# A helical minibinder against coproporphyrinogen III oxidase

The starting design was a 63-residue minibinder that set two helices and their connecting loop against coproporphyrinogen III oxidase. All structures and changes in binding described here were computed, not measured.

Target sequence: MALQHEFVFVSNEKKGLDFIGIDWIELCFLYKEEATIDECVVLSDELIVYLLDFTHWIPTYYPAKRAEGFGIHYYGITKIEQQGAVIAEQLLCSLVNMFSLAPETIELTGQFQWGNDNNTDGEYERYVFDRDKLCQDLNSFIRLLCRVKNGEGYILHYGI

Starting binder: PSEADLELIAMKRHHLGTARDILENPEKYQATPEQYEFVRRAYYIIIGKLRALGADTSDAPPF

Predicted structure:
Amino acid sequence: MALQHEFVFVSNEKKGLDFIGIDWIELCFLYKEEATIDECVVLSDELIVYLLDFTHWIPTYYPAKRAEGFGIHYYGITKIEQQGAVIAEQLLCSLVNMFSLAPETIELTGQFQWGNDNNTDGEYERYVFDRDKLCQDLNSFIRLLCRVKNGEGYILHYGI
Amino acid sequence: PSEADLELIAMKRHHLGTARDILENPEKYQATPEQYEFVRRAYYIIIGKLRALGADTSDAPPF
């Protein structure tokens, strides 16, 4: 089982694809199904959970609520538009710089988890990433954000 | 198949149904030719993904 977050770039050349009579959420899933490999970046749930508070610095749009906000929806669909892409691109560039200083294997300490209701034998979650793969994925995301920053489209985040 | 595989199959069948309804009823959605072709591409991509998961797609009509 792979809990993953998907980020799909939707080009402005697809503008006018909104349909009367279709739920905007359903349309977003059709964009995901149609997307090519070059239009999609997949990040692990562990990475997103570890960084979630920082995503709240990114201006975003929530199609289901038709509302502007900040950050990504963990379980839903979030839209990153041009203004949000400026912030997100800078954030991810900083993260790449930071993670590039790490050893080849990055070990992060996650949240404390209890073993069961009647036991105090809990432990911290451990997240393990390959440094070069992690940075490669973040750079792929940065490339999509640069396209959005330049006015070429937007990004849809599909939560888990 | 695992519970996760069954959920994935069910989700893709839902998306396939959405695409099919649009392709069968483009006037209902006021679909332009460009919108129709986008949905048609998605329809066949979803069928391929369902087949890769071992799901039956024999009842899917051509478009």

On the binder's first helix, K12 and H15 engaged target E33, while H14 and T18 hydrogen-bonded to target E26. Binder Y29, A31, Q35 and V39 met the target loop running from G16 to I22. On the second helix, F38 lay against target L17, L30, Y31 and E34, and R41 and K49 formed salt bridges with target E34 and E33, respectively.

## The connecting loop and its flanking helices

The first candidate combined H15->R, Q30->K and F38->Y, and predicted affinity declined from the starting design. Binder H15 had touched target F29 and E33, Q30 had grazed I20, and F38 had occupied a largely hydrophobic patch. The variant could not be placed reliably, and no single edit could be blamed.

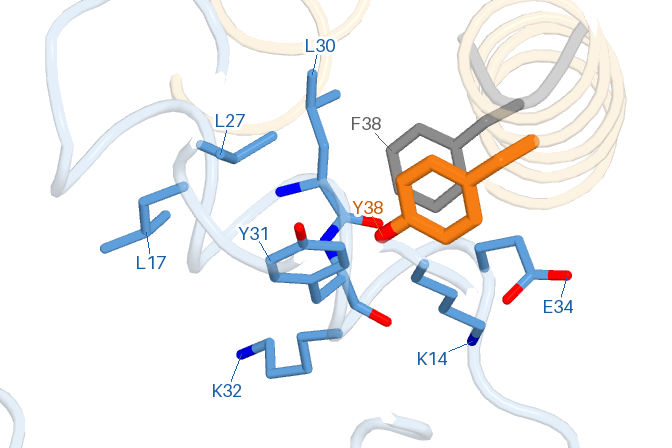
F38->Y near target L17, L30, Y31 and E34, with the old side chain gray, the new one orange and target residues blue. Each close-up shows one of several predicted models, with close polar atoms joined by dashes; the discussion ignores those that don't recur across predictions.

The edit A31->R had an unfavorable predicted effect on binding. Alanine had rested against target F19, and the variant's placement was uncertain. A long, charged side chain may have suited that aromatic neighbor poorly.

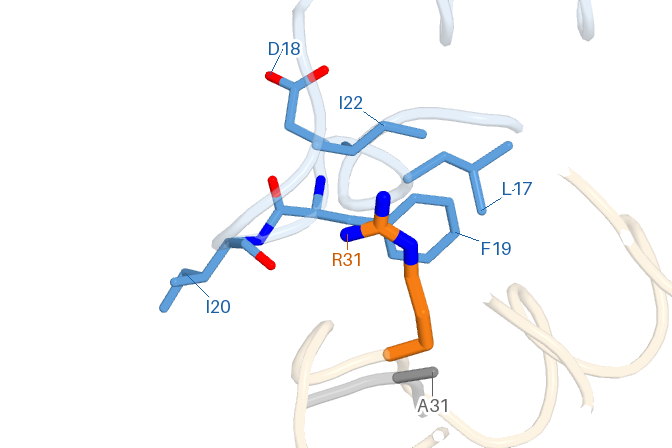
A31->R, laid onto the earlier design's pose, near target D18, F19 and I20.

Introduced into the starting design, K12->P, A31->G and F38->A produced a predicted loss in binding. No dependable model of the complex emerged. The edits removed side chains that had met target E33, F19 and the patch around L30, and proline could also have disrupted the first helix.

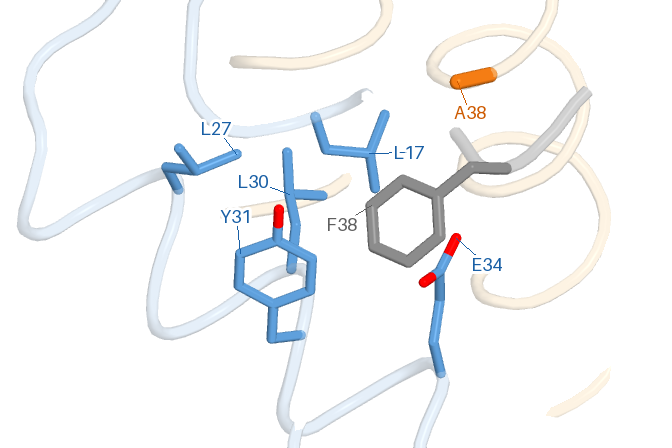
F38->A near target L17, L30, Y31 and E34.

On its own, H15->R gave a greatly improved predicted affinity. Histidine had touched target F29 and hydrogen-bonded to E33; arginine lay against both and formed a salt bridge with E33. That charge pairing probably outweighed repulsion from nearby target K32. Target F19 also exchanged its contact with binder A31 for one with binder I22, and binder H14 stopped packing against target E26. This became the best design so far.

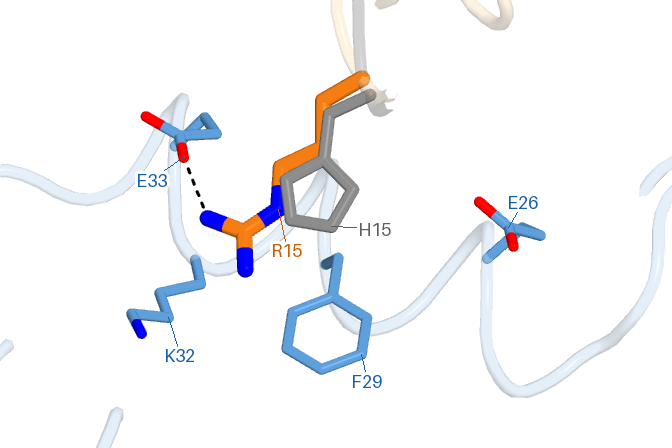
H15->R near target F29, K32 and E33.

## Facing the target loop and E26

With I22->Y, predicted affinity fell far below the best design so far. Both side chains touched target F19, but binder Q35 lost its hydrogen bond to the backbone of target D18, while binder F38 gained contact with target K14. The larger ring may have shifted the fit in this setting.

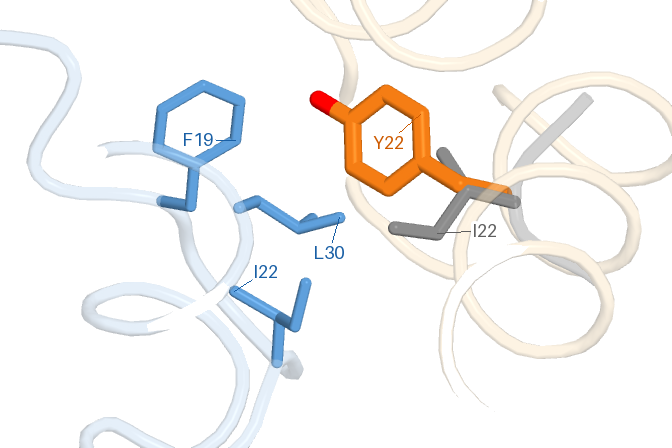
Binder I22->Y near target F19, I22 and L30.

The predicted effect of Y29->W was strongly unfavorable. Tyrosine had lain against target G21 and I22, whereas the tryptophan variant found no reliable placement. The wider ring may have been too bulky so close to the loop's backbone.

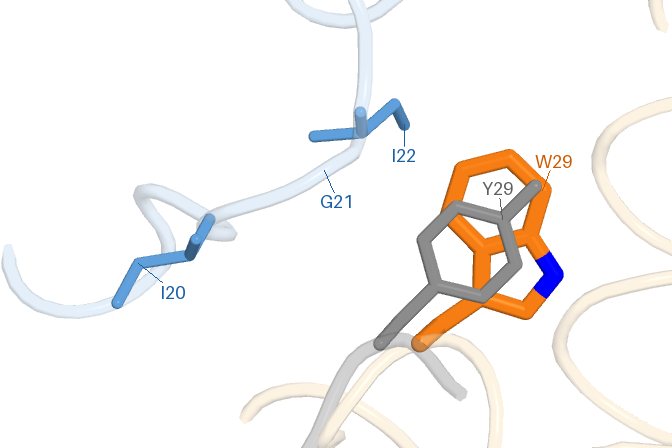
Y29->W near target I20, G21 and I22.

Introduced into the best design so far, Q35->K produced a large predicted loss. Glutamine had hydrogen-bonded to the backbone of target G16 and D18 and touched L17 and F19. The new arrangement was uncertain, but a long, charged side chain plausibly fitted poorly here.

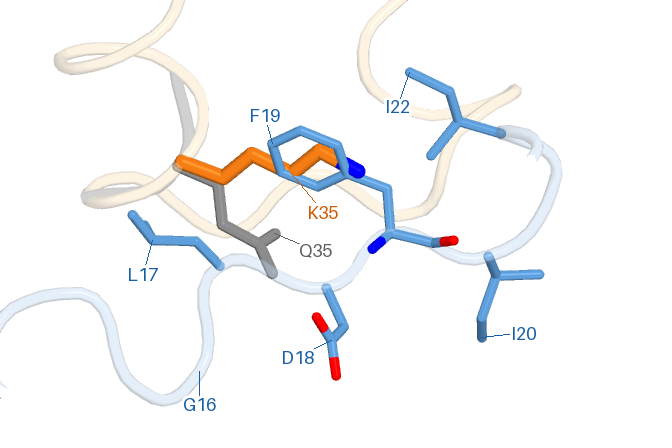
Q35->K, laid onto the earlier design's pose, near target G16, L17, D18 and F19.

Together, I22->Y, Q35->K and F38->W gave a severely compromised predicted affinity. The original residues had all met the target loop, and their replacements yielded no trustworthy complex. The first two edits had each scored poorly alone, so little could be learned about tryptophan.

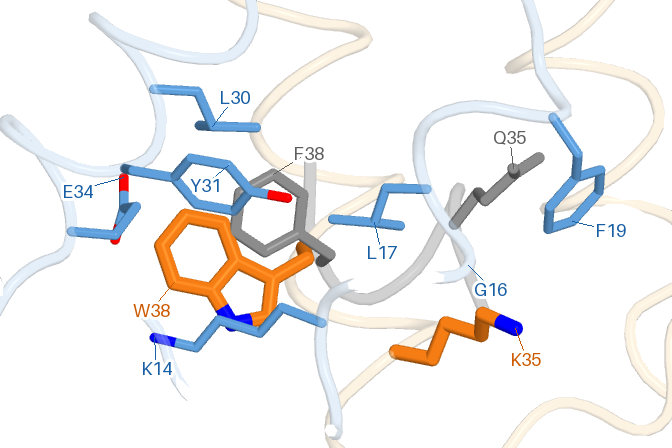
F38->W and Q35->K near target G16, L17, F19, L30 and Y31.

For H14->R, the prediction was a decline from the best design so far. Histidine had hydrogen-bonded to target E26, but arginine made no lasting contact, and binder I22 lost touch with target F19. An opposite charge evidently did not guarantee a salt bridge; histidine's shorter reach may have suited the geometry better.

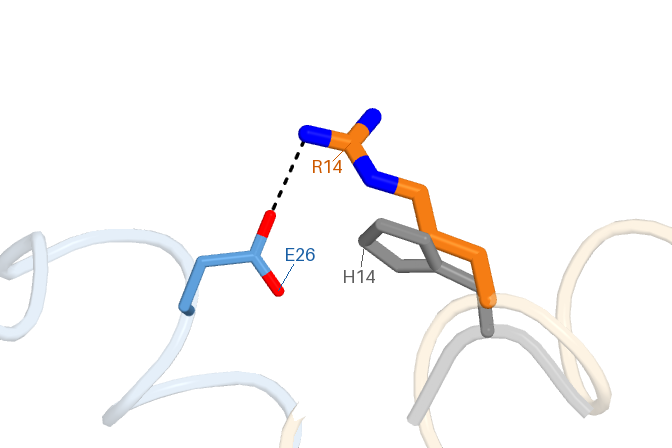
H14->R near target E26.

The combination Y29->W, Q35->K and F38->W was predicted to be very unfavorable for binding. It altered the contacts with target G21 and I22, the loop backbone and the L30 patch, and the binder could not be positioned with confidence. Again, two edits that had fared badly alone obscured the role of F38->W.

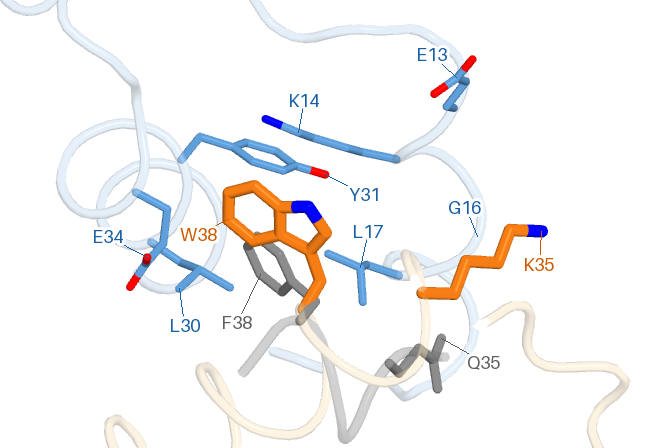
F38->W and Q35->K near target K14, G16, L17, L30 and Y31.

The edit Q35->Y produced a steep loss in predicted binding. Glutamine's contacts with target G16 through F19 gave way to an uncertain arrangement. As with lysine, the side chain may have needed more room than the loop allowed.

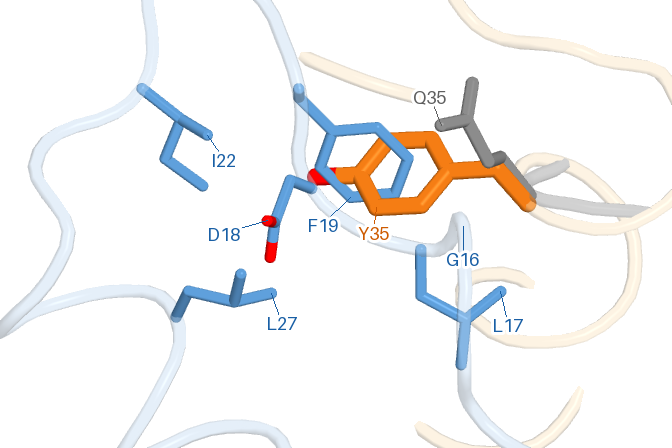
Q35->Y, laid onto the earlier design's pose, near target G16, L17, D18 and F19.

Introduced together, I22->V, I46->V and K49->A left predicted affinity much weaker, with no reliable placement. The edits shortened side chains touching target F19 and E33 and removed lysine's salt bridge and backbone hydrogen bond to E33. Any of these losses could have mattered.

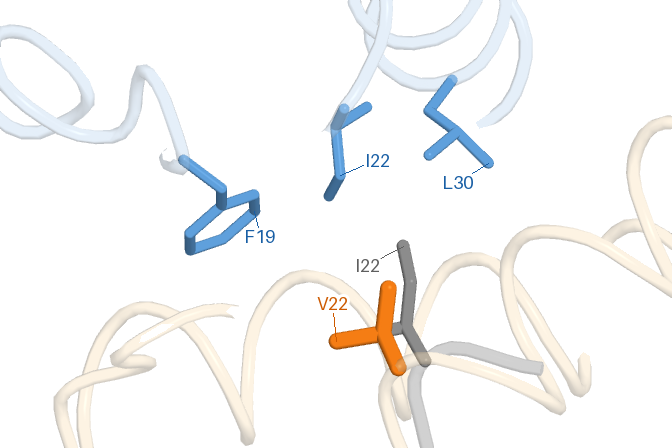
Binder I22->V near target F19, I22 and L30.

With Q35->A, predicted affinity improved over the best design so far. Alanine gave up glutamine's backbone hydrogen bonds and touched target I20 instead. Binder I22 switched from target F19 to target I22, and binder V39 also lost contact with F19. A small, helix-favoring residue may have let the surfaces settle together more comfortably. The edit was carried forward alongside R15.

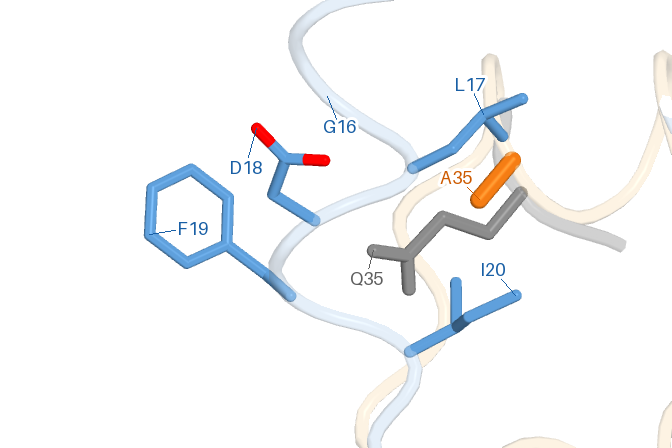
Q35->A near target G16, L17, D18, F19 and I20.

The predicted effect of A35->I was sharply unfavorable. Isoleucine kept alanine's contact with target I20 and added G16 and L17. More contact did not mean a better fit, perhaps because the branched side chain crowded the loop.

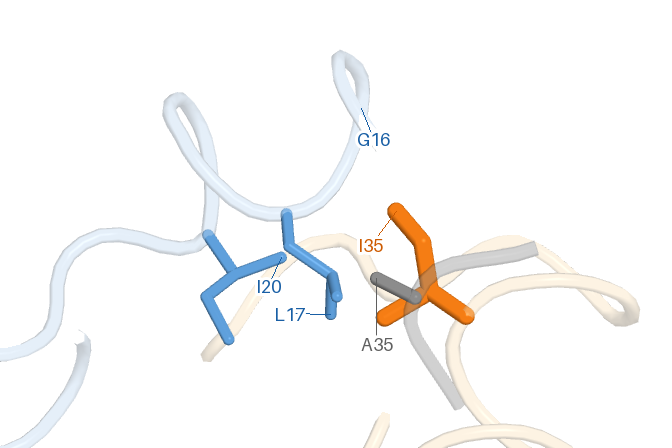
A35->I near target G16, L17 and I20.

Introduced into the best design so far, T18->W produced a large predicted loss. Threonine had only brushed target E26 and L30 in that design; tryptophan pressed against target I22 and E26 and hydrogen-bonded to E26. Binder A35, however, lost target I20, suggesting that the bulky ring disturbed the fit elsewhere.

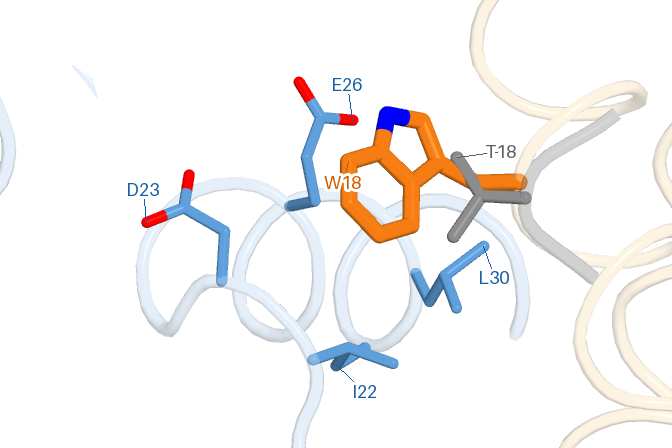
T18->W near target I22, E26 and L30.

The edit A35->V gave a greatly compromised predicted affinity. Like isoleucine, valine reached target G16 and L17 as well as I20. Even this modest enlargement seemed too much, although the lower helix propensity of both beta-branched residues could also have contributed.

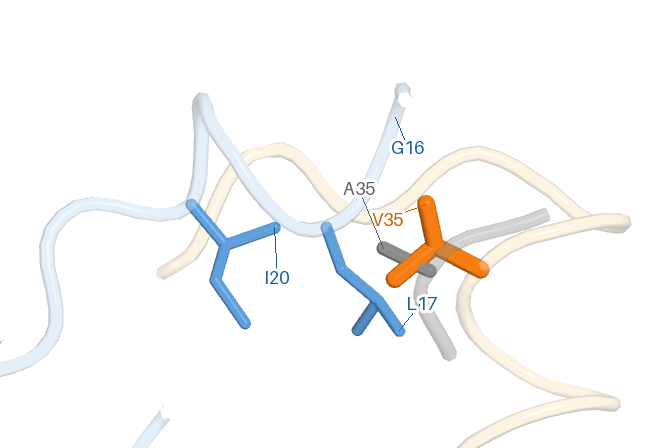
A35->V near target G16, L17 and I20.

## Across both helices

For P1->M, D21->R and I22->Y together, the prediction was an improvement, making this the best design so far. Binder positions 1 and 21 had no stable target contact before or after. Tyrosine kept isoleucine's contact with target I22, which binder Y29 lost. These contacts did not explain the gain. I22->Y had been costly alone when Q35 was present, so its effect may have depended on its surroundings, or the other edits may have compensated.

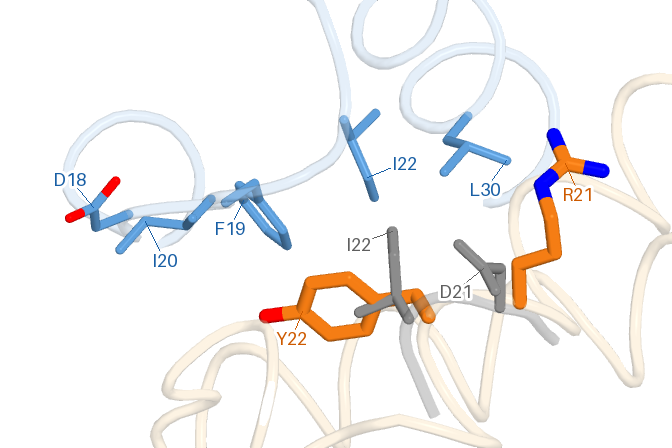
Binder I22->Y and D21->R near target D18, F19, I20 and I22.

The combination Y29->L, A35->I and F38->N was predicted to be strongly unfavorable, and its placement was unresolved. Binder Y29 had touched target G21, A35 had met F19, and F38 had spanned the hydrophobic patch. Polar asparagine probably matched that patch poorly, but A35->I had already been costly alone.

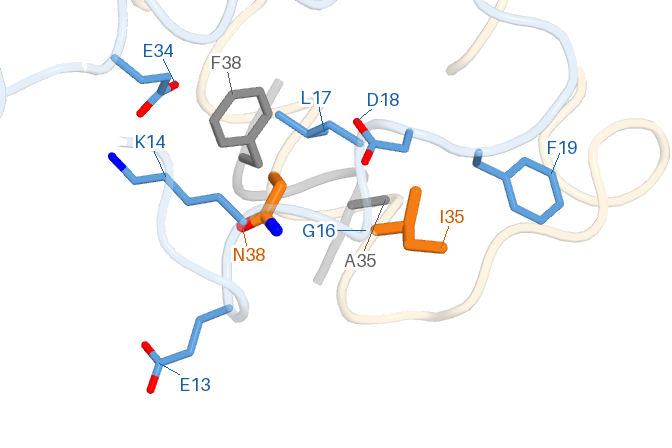
F38->N and A35->I near target K14, G16, L17, F19 and E34.

## The whole interface

The best design overall carried P1->M, H15->R, D21->R, I22->Y and Q35->A. Its interface was modelled with confidence, and its predicted binding was far better than the starting design's.

Final binder: MSEADLELIAMKRHRLGTARRYLENPEKYQATPEAYEFVRRAYYIIIGKLRALGADTSDAPPF

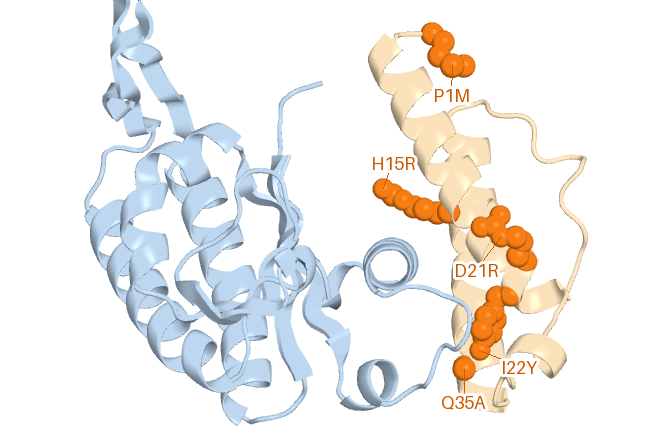
The final complex, with the target pale blue, the binder pale orange and side chains that differ from the start as orange spheres.

The predictions favored positive side chains facing target E33 and E34. Binder R15 had the clearest support, with K12, R41 and K49 supplying the other salt bridges. Near target E26, they preferred histidine to arginine at binder position 14, and threonine to tryptophan at 18.

Binder F38 made the broadest contact, including target L17, F19, L30 and Y31. Every candidate replacing it fared worse, though it was never edited alone. Along the target loop, the predictions favored alanine at binder positions 31 and 35 and tyrosine at 29, while tyrosine at 22 appeared only conditionally acceptable. Above all, they argued against long, bulky or branched side chains at position 35, even ones that added contacts.